An arginine on one of the target's helices stood out at this site, with acidic, basic and hydrophobic binder side chains all gathered around it. The target was a DUF3310 domain-containing protein from Veillonella caviae, possibly a single domain of it, and the binder was a 64-residue miniprotein.

Target sequence: MSDAVNHPSHYNQGAIEVIDFIEDRGFNFNVGNAVKYICRAPYKGKYVEDLQKAVFYLKRQRELNSKKKHKIGHLDVYDFAKHLPERLRIVIFIIDDISITNKIGRYYDMAIENLQEEIKIVQEDK

Starting binder: MSKILVFVKKSRDGNKAYYALIRETKLPDGSTKYEIVGFTDSKEELDKAVEAYKKTYEVEIIIN

This is the structural model for those sequences.
């Protein structure tokens, strides 16, 4: 935890910062936190814990049954997520397409279920 | 009952495309499960995979 603030990760070289993407899309508190934890998980040393937090926030947003969409924004999600492990990258793509889908609940469910599958795979490999 | 969803994501400039295959399973208790079963950036690989899956599953393309 202590070095993340003082020593920016080269893992994000050329990458769009999480806070910039959150602001660009106008993510609410729940979705913004979910995106933050998904992006942290691969290199903060608490992979499963961070993904569990992302699931928590997505479930909260799903329970609100909101039809609200994010802004389409200007930043390219492909460039933002290109350094993430494949399953997490796909989850970020699904979240981003909530801004254009008529099937908002389905997209939340796809994101949540795929995070839970990743958690299960990692825990079973122990 | 399961079907295969084709999730299509394109870059803003249209020069890159990404395809994910997601199995959607409706369970007896009324809930729905989603599982990524494949992904590719190749339309040719996607088309081959879709043809193979169509032998067993309904395939739905999710249009963005």
């Amino acid at each position: 935890m202590s070095d993340a603030v003082n020593h920016p990760s080269h893992y994000n070289q050329g990458a769009i910062e999480v806070i910039d993407f959150i602001e660009d899309r106008g993510f609410n508190f729940n979705v913004g936190n979910a995106v933050k934890y998904i992006c942290r998980a691969p290199y903060k040393g608490k992979y499963v814990e961070d993904l569990q937090k992302a699931v928590f926030y997505l479930k909260r947003q799903r329970e609100l049954n909101s039809k609200k969409k994010h802004k389409i924004g200007h930043l390219d999600v492909y460039d933002f997520a290109k350094h993430l492990p494949e399953r997490l990258r796909i989850v970020i793509f699904i979240i981003d397409d909530i801004s254009i889908t008529n099937k908002i609940g389905r997209y939340y469910d796809m994101a949540i279920e795929n995070l839970q599958e990743e958690i299960k795979i990692v825990q079973e490999d122990k | 009952m399961s079907k295969i969803l084709v999730f299509v994501k394109k870059s803003r400039d249209g020069n890159k495309a990404y395809y994910a295959l997601i199995r959607e399973t409706k369970l007896p208790d009324g809930s729905t499960k989603y599982e990524i079963v494949g992904f590719t950036d190749s339309k040719e690989e996607l088309d081959k995979a879709v043809e193979a899956y169509k032998k067993t599953y309904e395939v739905e393309i999710i249009i963005n």

Every structure and binding effect here came from calculation rather than experiment.

The arginine was the target's Arg106. Nearby lay a hydrophobic stretch of the target (Ile90, Phe93, Ile94, Tyr107 and Met110), bordered by acidic residues, which the binder covered with its β-strands. Each mutant was built on the best design so far, called the working design, and compared with it.

## Binder positions 20 and 22

The first mutant had asparagine in place of Ala20 and methionine in place of Ile22, both on strand 2. Ala20 had rested on the target's Ile90, while Ile22 grazed Ile94 and Met110. The pair's predicted effect was to reduce binding, and no reliable complex emerged. A polar amide may have suited Ile90 poorly, although the methionine could also have been responsible.

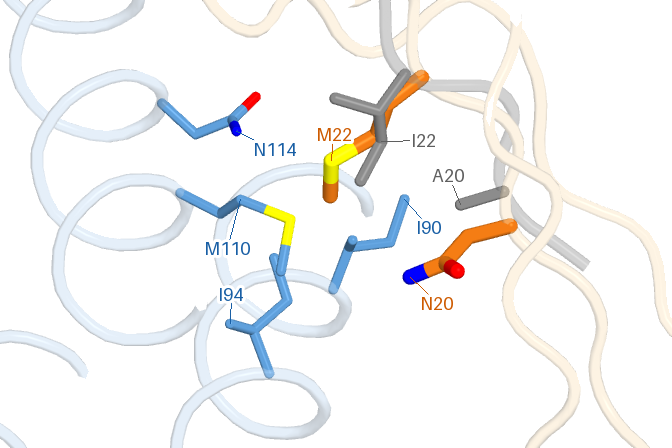
Asparagine in place of Ala20 and methionine in place of Ile22 near the target's Ile90, Ile94 and Met110, with old side chains gray, new ones orange and target residues blue. Throughout, dashed lines are the polar contacts of just the one model drawn; the discussion ignores those that don't recur across predictions.

## Binder positions 39 and 62

Arginine went in place of Phe39 on strand 3, and leucine in place of the loop residue Ile62. Phe39 had lain against the target's Glu86 and Ile90, and Ile62 against Tyr107 and Met110. Carrying both, the binder was predicted to be stronger, and it became the working design.

Arg39 formed a salt bridge with Glu86, though it also approached the target's positive Arg89, and Leu62 kept the Met110 contact. The new charge pair may have outweighed contacts lost at the binder's Tyr34 and Ile36, but neither mutation was tested alone.

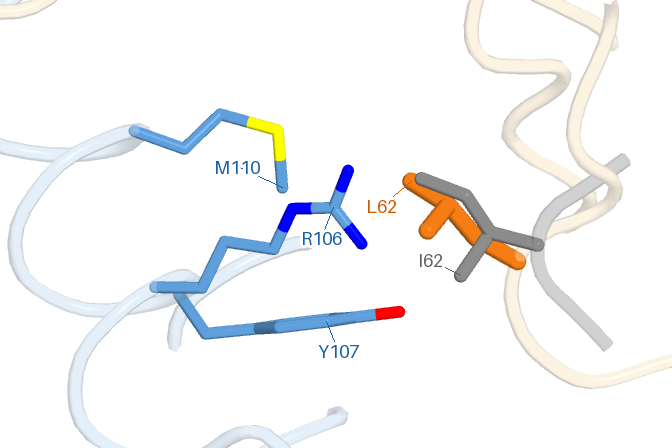
Leucine in place of Ile62, with the target's Arg106, Tyr107 and Met110.

## Binder positions 3 and 34

Next came aspartate in place of Lys3 on strand 1 and glutamate in place of Tyr34 on strand 3. Lys3 had sat near the like-charged Arg106 of the target, and Tyr34 had covered Asp109, Met110 and Glu113. The target was predicted to find this mutant a far looser partner, with no dependable binding arrangement. Any relief of repulsion at Arg106 was perhaps overwhelmed by putting an acid between two target acids.

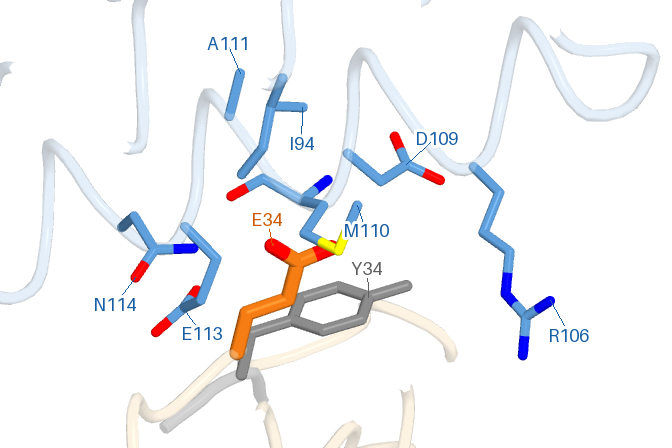
Glutamate in place of Tyr34, laid onto the earlier design's pose, near the target's Asp109, Met110 and Glu113.

## Binder positions 9 and 60

This mutant had arginine in place of Lys9 on strand 1 and aspartate in place of Glu60 on strand 4. Lys9 had touched the target's Val77 and Phe93 and formed salt bridges with Asp96 and Asp97, while Glu60 paired with Arg106. The mutations greatly weakened predicted binding and left the pose uncertain. Both preserved charge, so side-chain shape or reach probably mattered at one position or both.

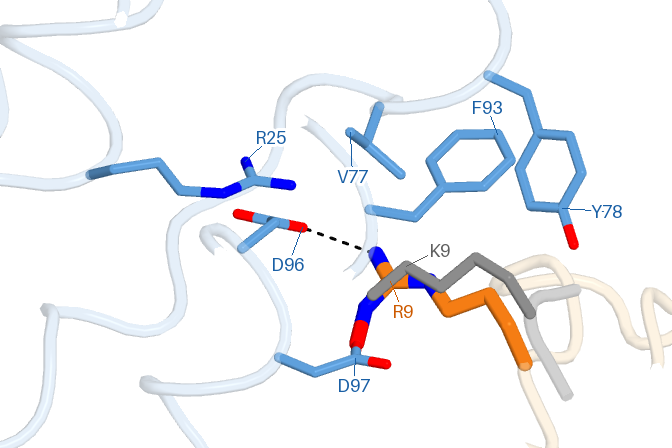
Arginine in place of Lys9, with the target's Phe93, Asp96 and Asp97.

## Binder positions 24 and 34

Tyrosine in place of Glu24 on strand 2 was combined with histidine in place of Tyr34. Glu24 had made a salt bridge with the target's Arg106, and Tyr34 had lain across Asp109, Met110 and Glu113. The computed effect was a large drop in binding, with no convincing complex. Either the ring beside Arg106 or the smaller cover over Met110 might have been the cause.

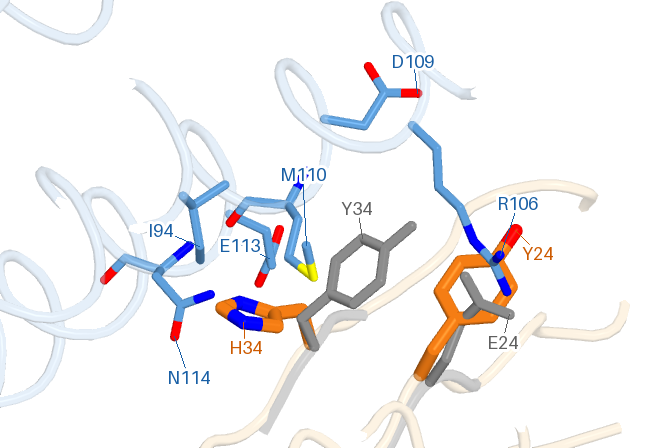
Tyrosine in place of Glu24 and histidine in place of Tyr34, laid onto the earlier design's pose, near the target's Arg106, Met110 and Glu113.

## Binder positions 35 and 46

Isoleucine went in place of Glu35 on strand 3, and alanine in place of Leu46 in the binder's helix. Neither old residue had a lasting target contact in the working design. With these mutations the binder was expected to be stronger, and both were carried forward.

Ile35 leaned on the target's Glu117, while Ala46 stayed out of contact. The backbones of the binder's Tyr34 and Ile36 gained hydrogen bonds to Asn114, and Tyr34 regained Arg106. Isoleucine favors β-strands and may have steadied this one while removing an acid near Glu117, though an indirect contribution from Ala46 remained possible.

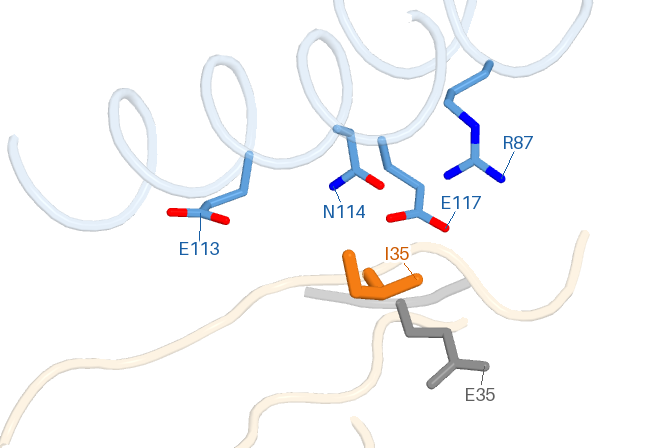
Isoleucine in place of Glu35, with the target's Glu113, Asn114 and Glu117.

## Binder positions 11 and 62

Two loop residues changed, with methionine in place of Ser11 and tyrosine in place of Leu62. Ser11 had touched the target's Tyr78, and Leu62 its Met110. In the prediction, the target found this a much looser partner, and no trustworthy pose was obtained. Both replacements were larger, so crowding was plausible at either site.

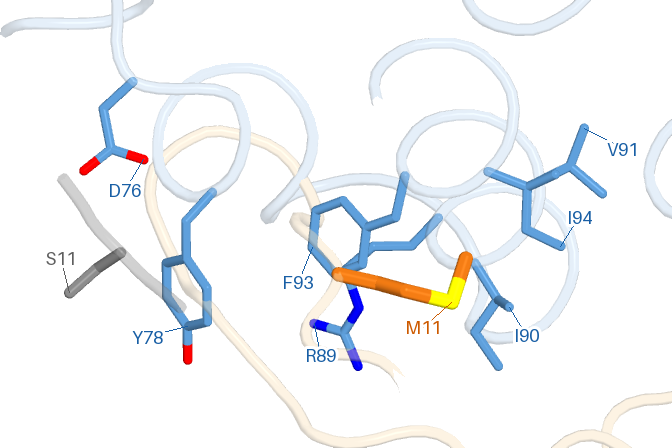
Methionine in place of Ser11, laid onto the earlier design's pose, near the target's Asp76 and Tyr78.

## Binder position 62

Tryptophan was tried alone in place of Leu62, the loop residue resting on the target's Met110. It sharply weakened predicted binding.

Trp62 reached the target's Lys103, Arg106 and Tyr107 as well as Met110. However, the binder's Leu5 lost Arg106 and its Arg12 lost Asp76. The bulky ring may have shifted the whole binder, gaining local contact at the expense of the overall fit.

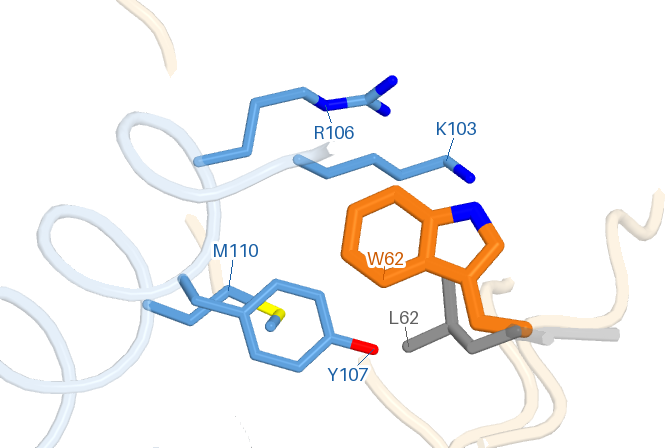
Tryptophan in place of Leu62, with the target's Lys103, Arg106, Tyr107 and Met110.

## Binder positions 5 and 9

Strand 1 received tyrosine in place of both Leu5 and Lys9. Leu5 had pressed against the target's Arg106, and Lys9 had lain along Val77 and Phe93 while pairing with Asp96 and Asp97. The modelled effect was to reduce binding severely, leaving no credible pose. Tyrosine could not replace the lysine's salt bridges, and the added bulk at position 5 may also have hurt.

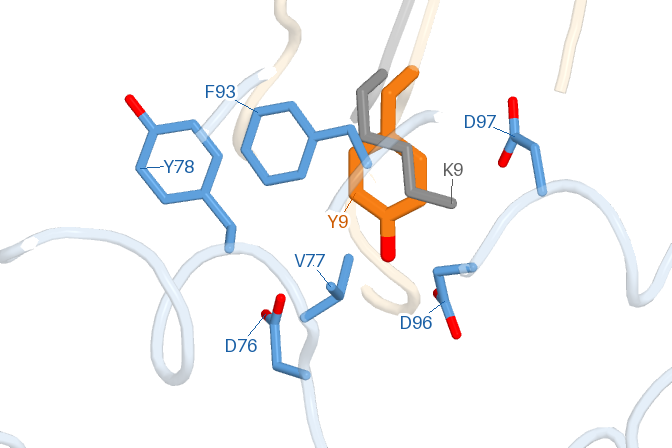
Tyrosine in place of Lys9, with the target's Phe93, Asp96 and Asp97.

## Binder position 24

Aspartate in place of Glu24 shortened a salt-bridge partner of the target's Arg106 by one carbon. Carrying it, the binder was predicted to be weaker. Asp24 made no lasting target contact, and the binder's Leu5 also lost Arg106. The shorter side chain apparently lacked the reach to use its charge.

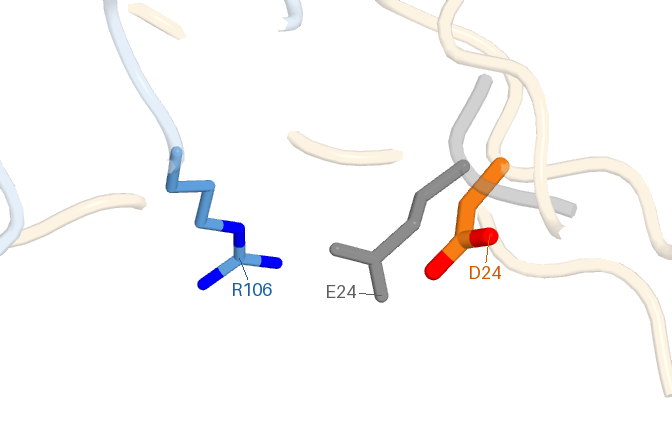
Aspartate in place of Glu24, with the target's Arg106.

## Binder positions 3 and 5

Here glycine stood in place of Lys3 and isoleucine in place of Leu5. Both old residues had flanked the target's Arg106, the lysine as a like charge and the leucine in direct contact. The target was expected to find this mutant a looser partner.

Gly3 lost contact, and Ile5 only brushed Arg106 and Met110. Elsewhere, the binder's Leu62 moved from Met110 to Tyr107, and Ile36 gained Arg87. Poorer packing or a more flexible strand may have outweighed the removal of repulsion.

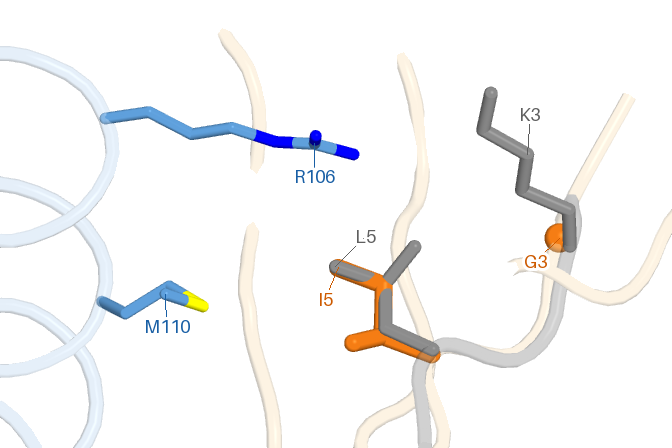
Glycine in place of Lys3 and isoleucine in place of Leu5, with the target's Arg106 and Met110.

## Binder positions 24 and 39

This mutant had lysine in place of Glu24 and threonine in place of Arg39. The old residues had formed salt bridges with the target's Arg106 and Glu86 respectively, and Arg39 also touched Ile90. Together the mutations had essentially no effect on predicted binding, and the working design stayed as it was.

Lys24 put a positive charge beside Arg106, while Thr39 hydrogen-bonded to Glu86, kept Ile90 and escaped the repulsion from Arg89. The binder's Ile36 and Asn64 gained contacts, and Lys3 and Leu5 left Arg106. Gains and losses may have cancelled, but the contacts did not really explain why reversing the charge was tolerated.

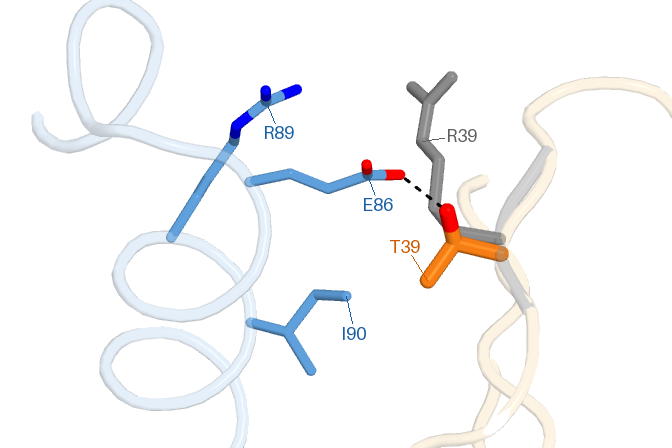
Threonine in place of Arg39, with the target's Glu86, Arg89 and Ile90.

## Binder position 24 with leucine

Leucine in place of Glu24 set a hydrophobic side chain where the acid had paired with the target's Arg106. Its predicted effect was a steep loss of binding, with no well-defined complex. Since the lysine mutant had held up, the missing salt bridge was an incomplete explanation. A long, flexible side chain with a charged tip may have been what suited this position.

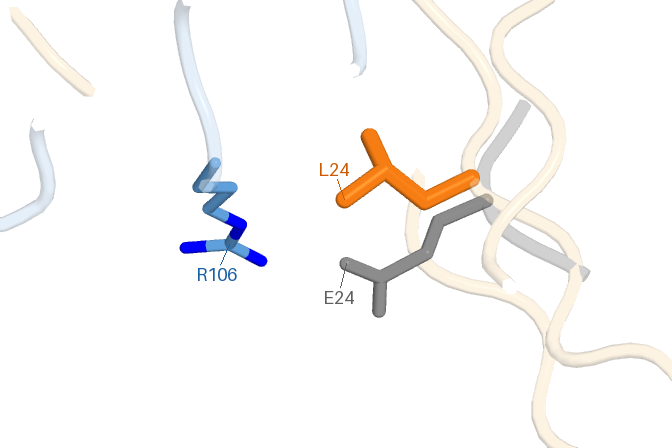
Leucine in place of Glu24, laid onto the earlier design's pose, beside the target's Arg106.

## Binder positions 12 and 62

Asparagine went in place of the loop residue Arg12, and tyrosine in place of Leu62, which had touched the target's Met110. Arg12, though near the target's positive Arg25, had hydrogen-bonded to the backbone of Gly73 and Leu75 and contacted His74 and Asp76. So altered, the binder was computed to be weaker.

Asn12 kept Asp76 but exchanged the Gly73 and Leu75 bonds for one to the His74 backbone. Tyr62 left Met110 for Lys103, Arg106 and Tyr107, hydrogen-bonding to Arg106. Shorter reach along the target's loop or another ring at position 62 could each have been costly.

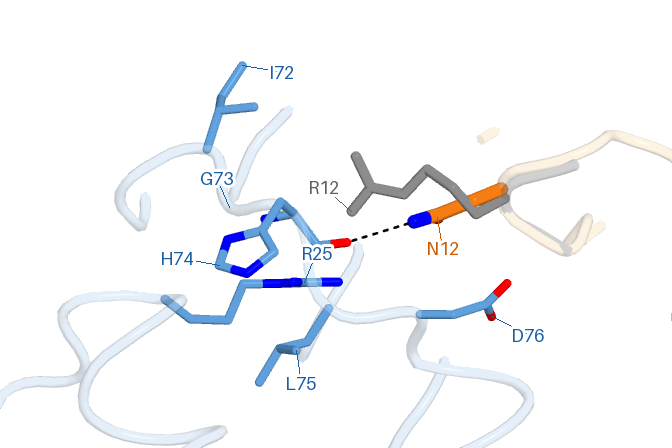
Asparagine in place of Arg12, with the target's Arg25 and its loop from Ile72 to Asp76.

## Binder position 34

Glutamate in place of Tyr34 was now tested alone. The tyrosine had spanned the target's Arg106, Asp109, Met110 and Glu113, with its backbone bonded to Asn114. The target was predicted to find the mutant a far looser partner, and no reliable pose appeared. This mutation was therefore damaging by itself, probably because it removed a broad packing surface and placed negative charge near Asp109 and Glu113.

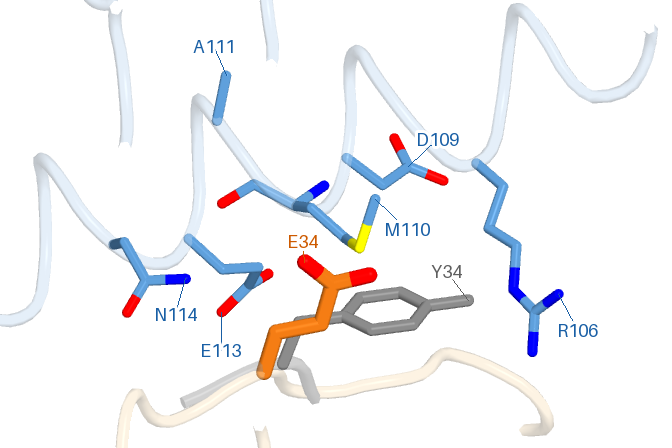
Glutamate in place of Tyr34, laid onto the earlier design's pose, among the target's Arg106, Asp109, Met110 and Glu113.

## Binder position 18

Strand 2 received leucine in place of Tyr18, which had hydrogen-bonded to the target's Glu86 and lain against Arg89, Ile90 and Phe93. The mutation greatly improved predicted binding, and this mutant became the working design.

Leu18 gave up Glu86 and Arg89, kept Ile90 and Phe93, and formed a backbone hydrogen bond with the target's Tyr78. The binder's Leu62 regained Tyr107, while Arg12 lost its bond to Leu75. The smaller side chain probably fitted the hydrophobic patch better and let the backbone settle closer.

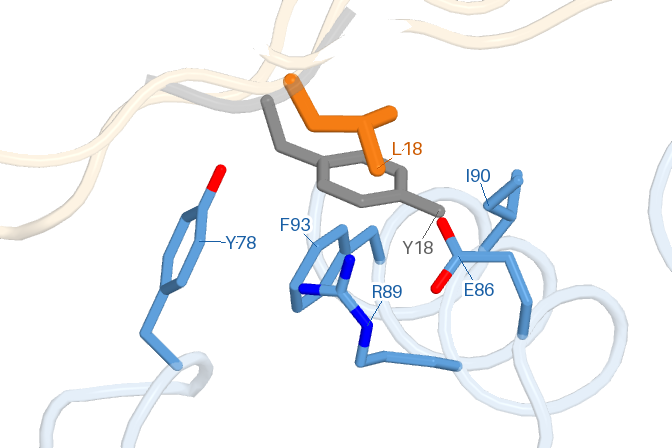
Leucine in place of Tyr18, with the target's Tyr78, Glu86, Ile90 and Phe93.

## Binder position 32

Isoleucine went in place of Thr32, a strand 3 residue that only skimmed the target's Glu113. It did essentially nothing to predicted binding and was not kept. Ile32 made the same glancing contact, suggesting that the position was too peripheral to matter much.

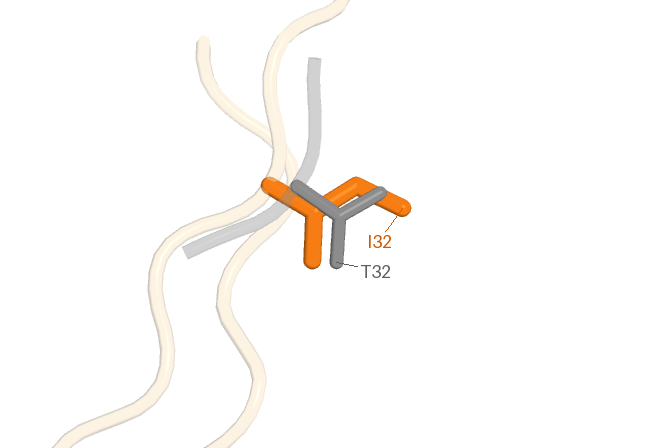
Isoleucine in place of Thr32, with no target residue close enough to be drawn.

## What the predictions favored

The best design overall had leucine in place of Tyr18, isoleucine in place of Glu35, arginine in place of Phe39, alanine in place of Leu46 and leucine in place of Ile62. It was predicted to bind far better than the starting design, with a confidently modelled interface.

Final binder: MSKILVFVKKSRDGNKALYALIRETKLPDGSTKYIIVGRTDSKEEADKAVEAYKKTYEVEILIN

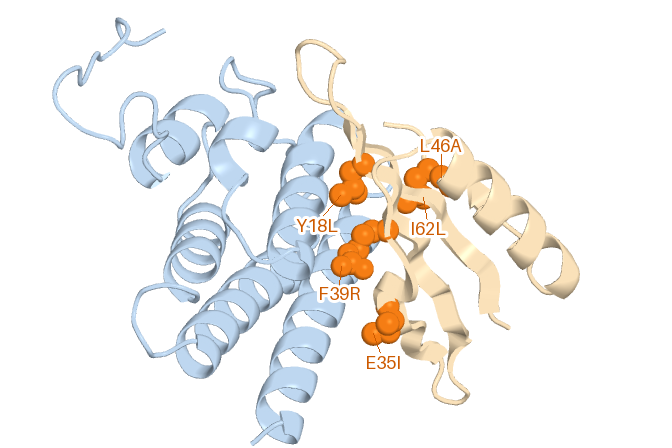
The whole final complex, with the target pale blue, the binder pale orange and the side chains that differ from the start as orange spheres.

The predictions favored a closely fitted hydrophobic core, with the binder's Leu18 on the target's Ile90 and Phe93, and its Tyr34 across Met110 and the charged residues around it. Single mutations supported both choices. The binder's Phe7, Ala20, Ile22, Ile36 and Leu62 completed this surface, while backbone hydrogen bonds tied it to the target's Tyr78 and Asn114.

At the rim, long charged side chains were generally preferred: the binder's Lys9 toward Asp96 and Asp97, Arg12 along the target's loop, and Glu24 and Glu60 toward Arg106. The evidence for Lys9, Arg12 and Glu60 came only from paired mutations, as did that for Ile35 against the target's Glu117. Position 39 seemed to suit a polar partner for Glu86 without requiring a salt bridge, which was absent from the final model.

On the binder, the predictions argued against large rings at position 62, glutamate at position 34, and aspartate or leucine at position 24. Fit appeared to count for more than the amount of contact at any one residue.